# Substitutions in a nanobody against a Terriglobia copper-binding protein

The target is a copper-binding protein from Terriglobia.

Target sequence: MRSLVPSLLFLLVASGCQRNPLPQPVKEYRMSGEIVSMDAKSQTATVKHGKIDGWMEAMTMEYPVKDQQEFAKLKVGKKIQAKILVQGMDYWIAAASEDK

Starting nanobody, numbered sequentially along the chain: QVQLQESGGGLVQAGGSLRLSCTVSGRTSSNYALGWFRQAAGKGREFVAAMDWSSGSTYHTDSVKGRFTISKDSAKNTMYLQMNSLKPEDTAVYYCAHGRFLSGSGDLVVFGNWGQGTQVTVSS

Predicted structure:
């Protein structure tokens, strides 16, 4: 009697387990500056600002303002104090108030 | 949107050289500025060098004058930073930045787009 046992080859089909990147932490900074220009279509403010400790030296930068109500409060020529949020490569003005 | 990709960072001994590259892609105006900035651990991001893309005019911070040279290859949409005579104080993450010239001011650039950065480490 001949016994034949076929070897079963398991093909491992790698199902793509999509790994979502963990969100990067949000860091908070304080900024003092003057609003030089604004663009309502992009909801951005251009600010000439002083040193932002731990993040940026003094310069003029474009800042997104994600909250429409915060954007609506801003005016060109006004000096502001602002909270800047930074998450990975993204940054924006989260809140601002006029300087005294 | 403008996208910036830096490359060429690494480890080097003091007195050595590195060349950084920044390739620009996506939508941009016909004239813009590209800059190099750096951020040492625990410090703010500071200006290093920049160029007016159209004219080729260049600007350097005082601490890198004579050691760093900014240049471009227009066909490759690539800016370079040649860093010579490197010092441990040059250790930082180096960022490429894209900016526009502020209307009504000939010497102000507004930076609005940044690359992810490339680490440069200079050992003593």
């Amino acid at each position: 009697m001949r016994s034949l046992v076929p070897s079963l080859l398991f093909l491992l089909v790698a199902s793509g387990c999509q790994r979502n990147p963990l969100p990067q932490p949000v860091k908070e900074y304080r900024m003092s500056g003057e609003i030089v220009s604004m663009d309502a279509k992009s909801q951005t403010a251009t600010v000439k600002h002083g040193k932002i400790d731990g993040w940026m030296e003094a310069m003029t930068m474009e800042y997104p303002v994600k909250d429409q109500q915060e954007f609506a409060k801003l005016k060109v020529g006004k000096k502001i104090q602002a909270k800047i949020l930074v998450q990975g490569m993204d940054y924006w003005i989260a809140a601002a108030s006029e300087d005294k | 949107q403008v996208q910036l990709q830096e490359s060429g960072g690494g480890l080097v001994q003091a007195g050595g050289s590195l060349r950084l590259s920044c390739t620009v892609s996506g939508r941009t105006s016909s004239n813009y500025a590209l800059g190099w900035f750096r951020q040492a651990a625990g410090k703010g991001r500071e200006f290093v060098a920049a160029m007016d893309w159209s004219s080729g005019s260049t600007y350097h911070t005082d601490s890198v004058k004579g050691r760093f040279t900014i240049s471009k290859d227009s066909a490759k949409n690539t800016m370079y930073l040649q860093m010579n005579s490197l010092k441990p104080e040059d250790t930082a993450v180096y960022y490429c930045a894209h900016g526009r010239f502020l209307s009504g001011s000939g010497d102000l650039v507004v930076f609005g787009n940044w690359g992810q950065g490339t680490q440069v480490t200079v050992s003593s």

All structures and binding changes here are computed predictions, with no measurement to confirm them.

## Step 1: R100H

Arg100, in the binder's CDR3, forms a salt bridge with target Glu62 and a hydrogen bond to target Thr46. R100H, within the binding region, is predicted to strongly disfavor binding. The variant cannot be placed reliably on the target. Histidine is shorter and mostly uncharged, so it probably lacks arginine's reach and charge. The starting design remains the baseline.

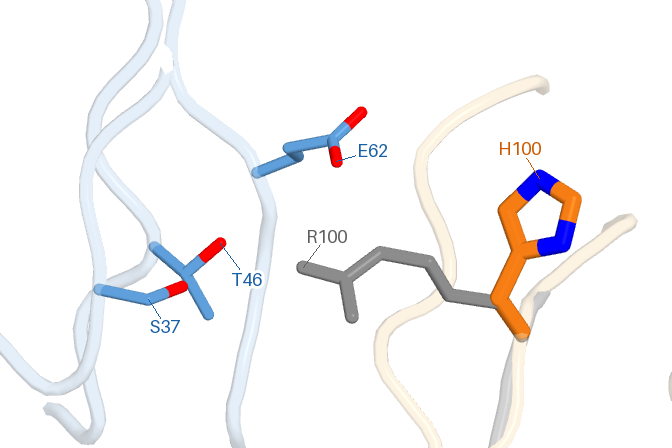
R100H laid onto the baseline pose near target Ser37, Thr46 and Glu62, with the old side chain gray, the new one orange and target residues blue. Here and below, any dashes link polar atoms that lie close in one sampled model; the text goes by what most predictions agree on, which may be fewer bonds.

## Step 2: S54E

Binder Ser54, in CDR2, has no stable contact with the target. The prediction for S54E: essentially no change in binding. The glutamate finds no partner either, which may explain why its charge is tolerated, although binder Phe111 loses its backbone hydrogen bond to target Thr60. The baseline stays.

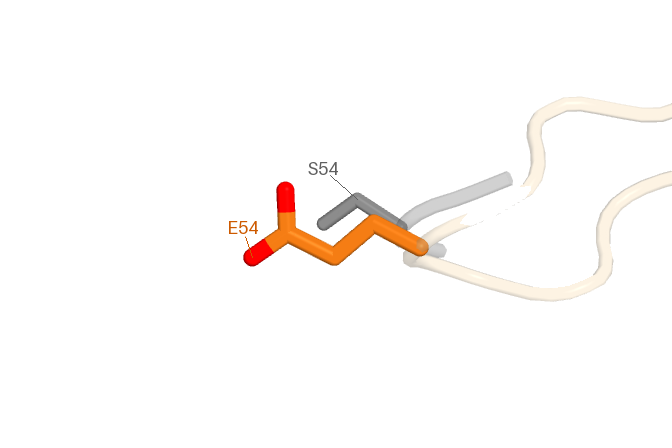
S54E, with no target residue close enough to draw.

## Step 3: R100Y+G112V

This step replaces binder Arg100, the partner of target Thr46 and Glu62, and CDR3 Gly112, which grazes target Glu62 and Tyr91. Under R100Y+G112V, predicted affinity moves sharply downward. No dependable pose emerges, and the pair is dropped. Lost charge at 100 or crowding by a branched side chain at 112 could each be responsible.

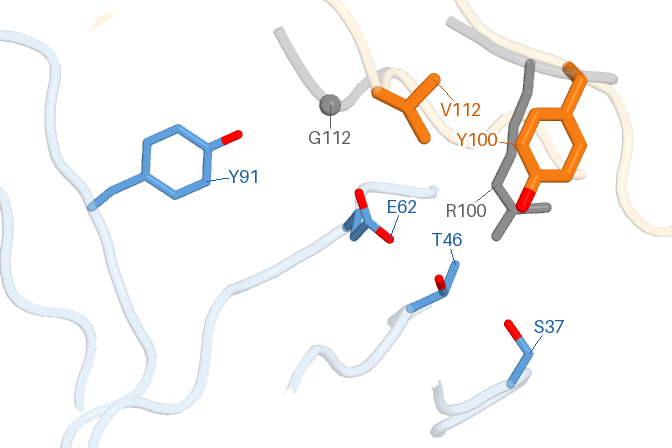
R100Y+G112V with target Ser37, Thr46, Glu62 and Tyr91.

## Step 4: L108H+V109H

Binder Leu108 and Val109, both in CDR3, only brush target Thr60. The model suggests that L108H+V109H greatly hinders recognition of the target. The binding geometry becomes uncertain, and the baseline stays. Such light contacts do not explain so large a loss, though the aliphatic residues may help shape the loop.

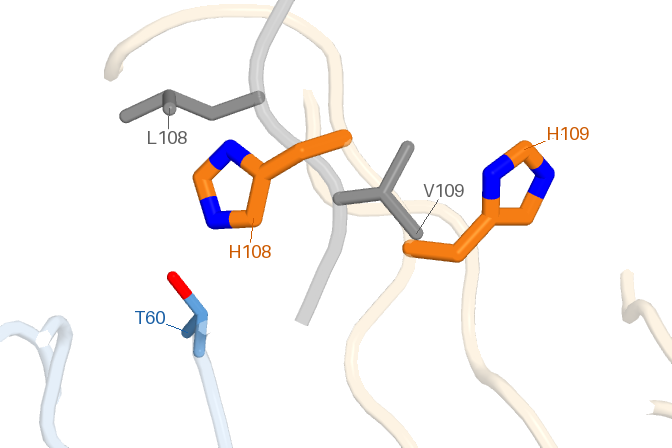
L108H+V109H beside target Thr60.

## Step 5: D52N

Binder Asp52 sits in CDR2 without a lasting target contact. D52N makes predicted binding much the same. Asparagine also stays unengaged, so this negative charge seems to matter little to the target. The substitution is not kept.

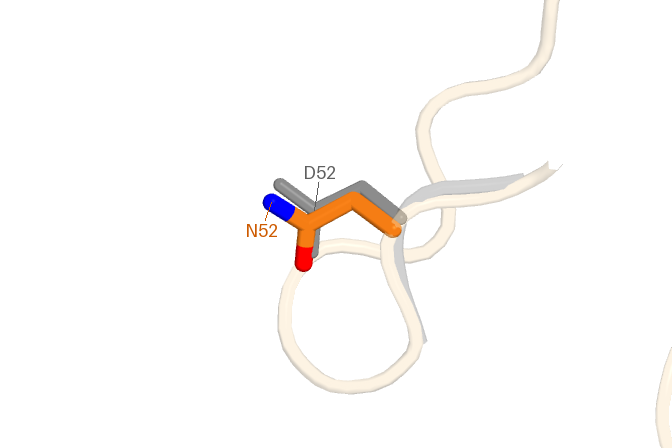
D52N, with no target residue within drawing range.

## Step 6: R100N+V110S

Binder Arg100 bonds to target Thr46 and Glu62, while CDR3 Val110 rests against target Thr46, Thr60, Met61 and Glu62. R100N+V110S is predicted to heavily disfavor binding. It yields no trustworthy pose and is discarded. A charge and a nonpolar contact surface disappear together, so their effects cannot be separated here.

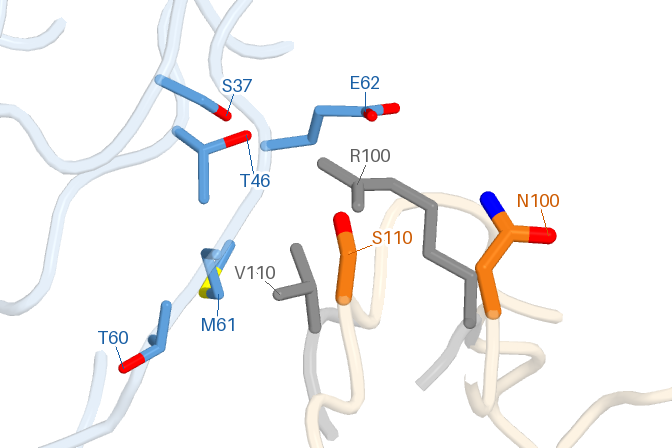
R100N+V110S laid onto the baseline pose, with target Ser37, Thr46, Thr60, Met61 and Glu62.

## Step 7: F111N+G112W

In CDR3, binder Phe111 pairs backbone to backbone with Thr60 and Glu62 on a target strand, and its neighbor Gly112 lightly touches target Glu62 and Tyr91. F111N+G112W: a much worse binder, by prediction. No convincing complex forms, and the baseline stays. Asparagine retains the backbone groups, so the likelier causes are lost hydrophobicity at 111 or a tryptophan too bulky to fit beside the strand.

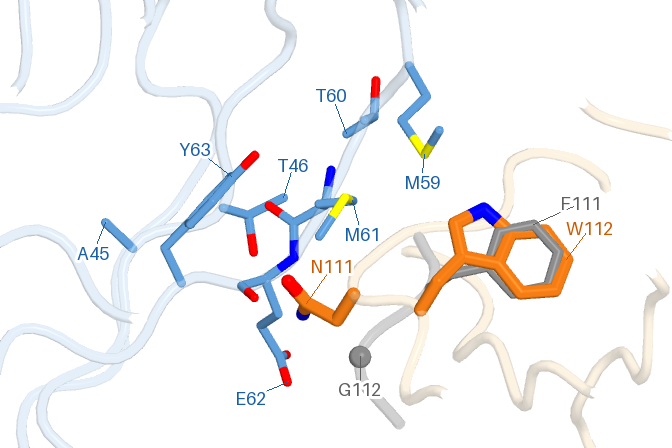
F111N+G112W laid onto the baseline pose, with target Ala45, Thr46 and Met59 through Tyr63.

## Step 8: R100N

Binder Arg100, which engages target Thr46 and Glu62, now becomes asparagine with no accompanying change. Under R100N, computed affinity falls steeply. The pose is again unresolved, and the variant is dropped. This substitution suffices for a large loss, so step 6 says little about serine at 110. A short, neutral hydrogen-bonding group apparently cannot stand in for arginine.

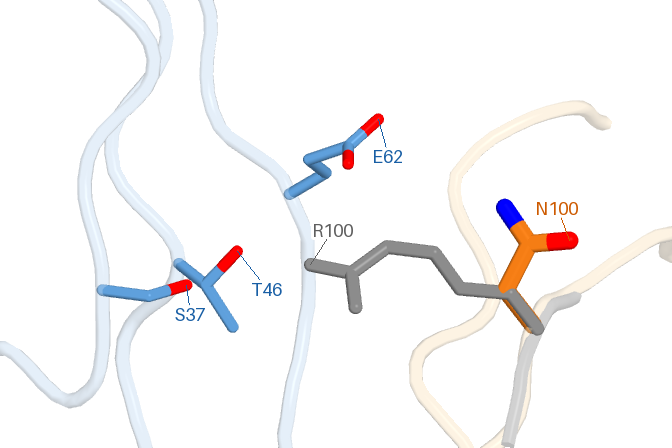
R100N laid onto the baseline pose near target Ser37, Thr46 and Glu62.

## Step 9: V109N+G112H

Binder Val109 has marginal contact with target Thr60, as binder Gly112 does with target Glu62 and Tyr91. The model suggests that V109N+G112H severely hinders recognition. There is no reliable pose to inspect, and the baseline stays. Bulk at 112 is again a suspect, but so is polarity at 109.

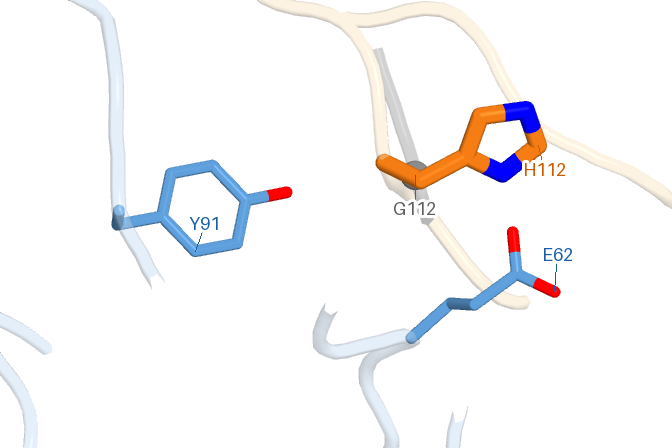
The G112H half of the pair, with target Glu62 and Tyr91.

## Step 10: V110F

Binder Val110 nestles among target Thr46, Thr60, Met61 and Glu62. V110F makes predicted binding far weaker, and it is not kept.

Phe110 gives up that packing and forms backbone hydrogen bonds with target Thr60 and Glu62. Binder Val109 now lies against target Thr46 and Thr60, while binder Phe111 loses its bond to target Thr60 and leans on Glu62. The hydrogen bonds from binder Arg100 to target Thr46 and from framework Gln39 to the backbone of target Gly54 also go. The ring is probably too large for the space valine fills.

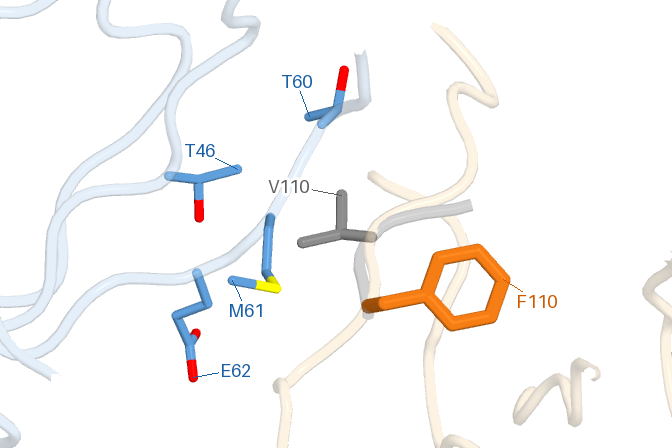
V110F with target Thr46, Thr60, Met61 and Glu62.

## Step 11: S105G

Binder Ser105 belongs to CDR3 but holds no consistent target contact. S105G has a roughly neutral influence on predicted binding. Glycine makes no steady contact either, and a new backbone hydrogen bond from binder Gly112 to target Tyr91 brings no evident benefit. The serine side chain looks dispensable, but the baseline is unchanged.

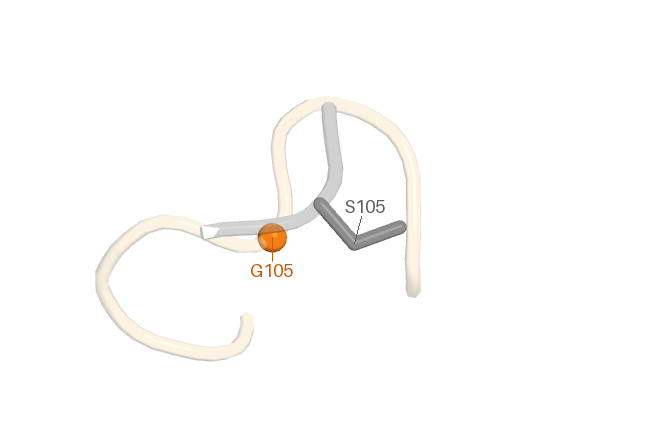
S105G, with no target residue near enough to show.

## Step 12: L102Y

Binder Leu102, in CDR3, just reaches target Val36. The expected result of L102Y: no appreciable change in binding. Tyrosine adds a hydrogen bond to the Val36 backbone, which may simply replace bonds that both groups would otherwise make with water. The baseline keeps leucine.

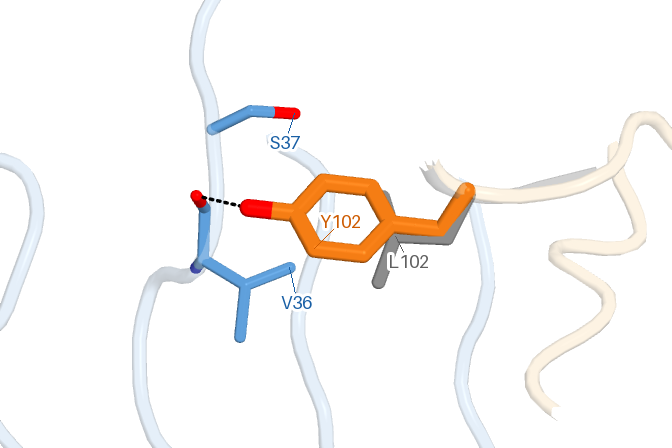
L102Y beside target Val36 and Ser37.

## Step 13: Y32A+G112A

Binder Tyr32, in CDR1, has no persistent target contact, and binder Gly112 skims target Glu62 and Tyr91. Under Y32A+G112A, predicted affinity moves upward, and the pair becomes the new baseline.

Ala112 packs against target Glu62 and makes a backbone hydrogen bond to target Tyr91, while Ala32 stays unengaged. Binder Arg100 loses its bond to target Thr46, and binder Val110 its packing with target Glu62. A methyl group at 112 plausibly fills a small gap and stiffens the backbone, but neither substitution is tested alone, so the credit cannot be assigned.

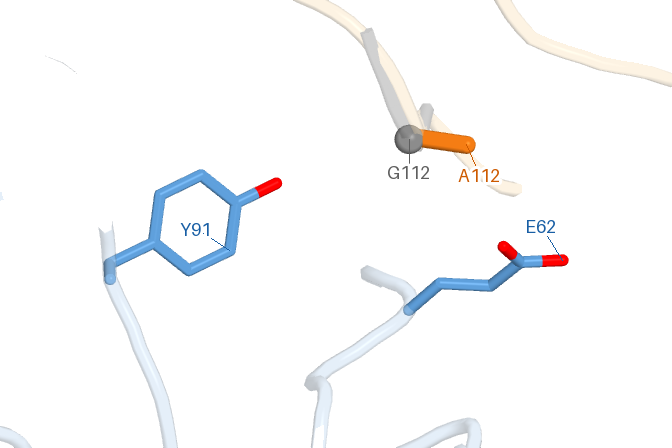
The G112A half of the pair, with target Glu62 and Tyr91.

## Step 14: F111L

In the new baseline, binder Phe111 still pairs with the backbone of target Thr60 and Glu62. The model suggests that F111L enhances recognition of the target, and it is carried forward.

Leu111 rests on target Glu62, and the backbone pairing passes to binder Val110, which stops packing against target Thr46 and Thr60 but keeps Met61. Binder Val109 settles onto target Thr60, and binder Arg100 loses its salt bridge. A smaller, still hydrophobic side chain may let the loop lie more comfortably along the strand. V110F causes a similar shift in pairing, so the shift alone does not explain the gain.

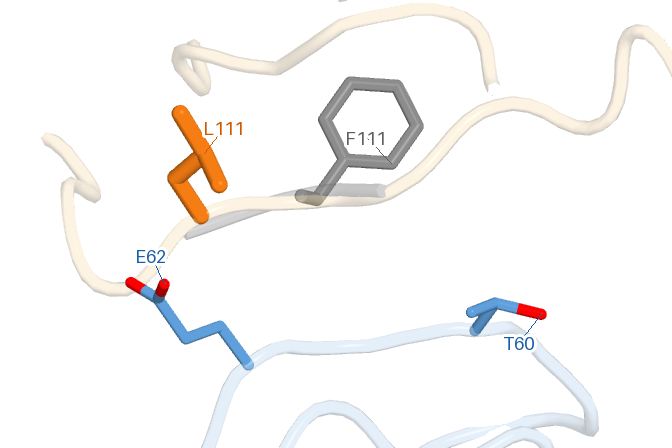
F111L with target Thr60 and Glu62.

## Step 15: V110Y+L111H

Binder Val110 now pairs with target Thr60 and Glu62 and contacts Met61, while binder Leu111 lies against Glu62. V110Y+L111H makes modelled binding much weaker, so the baseline stays.

Tyr110 keeps the backbone pairing but loses the Met61 contact. His111 both packs against and hydrogen-bonds to target Glu62, and binder Arg100 regains its salt bridge. These polar gains apparently cannot make up for losing the aliphatic side chains. A poor aromatic fit at 110 would agree with step 10, though histidine may contribute.

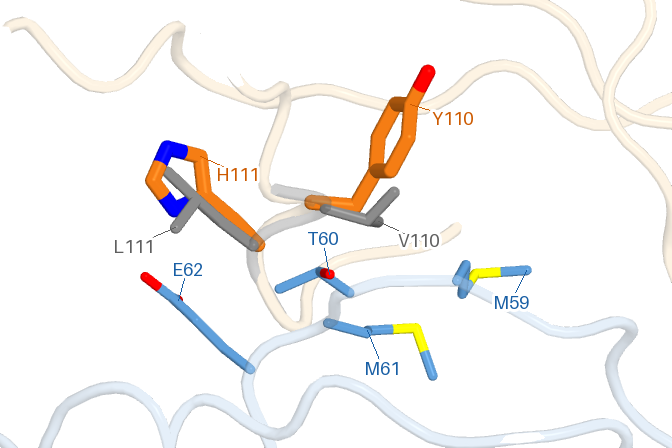
V110Y+L111H with target Met59, Thr60, Met61 and Glu62.

## Step 16: L108I+A112G

Binder Leu108 grazes target Thr60. In this baseline, binder Ala112 makes a backbone hydrogen bond to target Glu62 and sits against target Pro64. L108I+A112G is predicted to have little influence on binding, and it is not adopted.

Ile108 touches Thr60 just as lightly, Gly112 only brushes target Tyr91, and framework Trp114 loses its hydrogen bond to Tyr91. The lost contacts do not account for a neutral result, which cautions against treating Ala112 as essential.

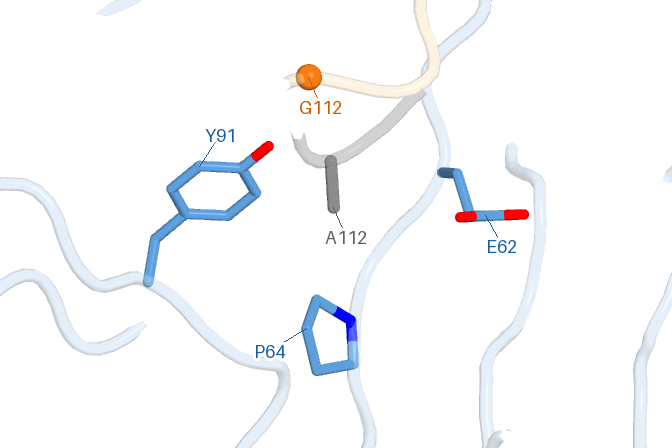
The A112G half of the pair, with target Glu62, Pro64 and Tyr91.

## Step 17: R100L+D107W

Binder Arg100 now has only a glancing contact with target Ser37, as CDR3 Asp107 does with target Lys48. R100L+D107W: a far worse binder in the prediction. Neither new residue holds a target contact, and the pair is dropped. The contacts alone do not explain the size of the loss. The charged residues may support the loop's shape or attract the target at longer range.

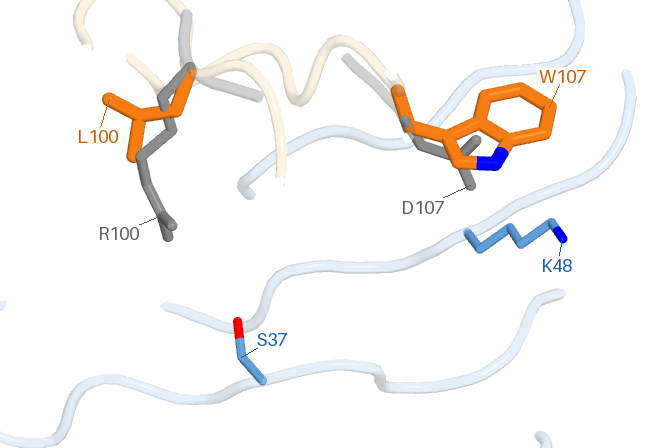
R100L+D107W with target Ser37 and Lys48.

## The final design: Y32A+G112A+F111L

The best design is the baseline from step 14. It is predicted to bind far better than the starting nanobody, with a confidently modelled interface.

Final sequence: QVQLQESGGGLVQAGGSLRLSCTVSGRTSSNAALGWFRQAAGKGREFVAAMDWSSGSTYHTDSVKGRFTISKDSAKNTMYLQMNSLKPEDTAVYYCAHGRFLSGSGDLVVLANWGQGTQVTVSS

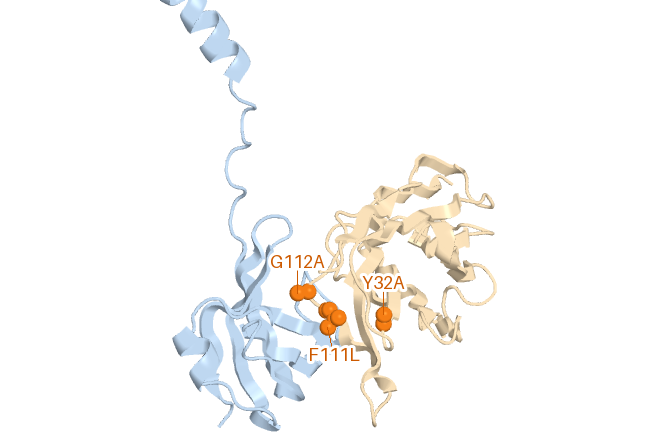
The whole final complex, with the target pale blue, the binder pale orange and the Y32A, F111L and G112A side chains as orange spheres.

## What this target wants from a binder

The predictions favor a CDR3 whose residues 109 to 112 run along the target strand at Thr60 to Glu62, combining backbone hydrogen bonds with compact aliphatic side chains. That means valine at 109 against target Thr46 and Thr60, valine at 110 against Met61, leucine at 111 against Glu62, and alanine or glycine at 112. Arginine is favored at binder position 100, although its salt bridge need not persist.

The framework supplies the rest of the modelled interface, and no step varies it. Binder Phe37 contacts target Met59, and binder Gln39 bonds to the backbone of target Gly54 and Trp55. Binder Arg45 pairs with the backbone of target Trp55 and Glu57 and rests on Met56, with binder Glu46 against Glu57. Binder Trp114 covers target Met56, Met61 and Tyr91, and binder Gln116 meets target Met89.

The predictions argue against replacing Arg100 or putting an aromatic ring at 110. Polar residues at 108 to 111 and anything larger than alanine at 112 also look unfavorable, though that evidence comes only from paired substitutions. The changes tried at 52, 54, 102 and 105 make little predicted difference.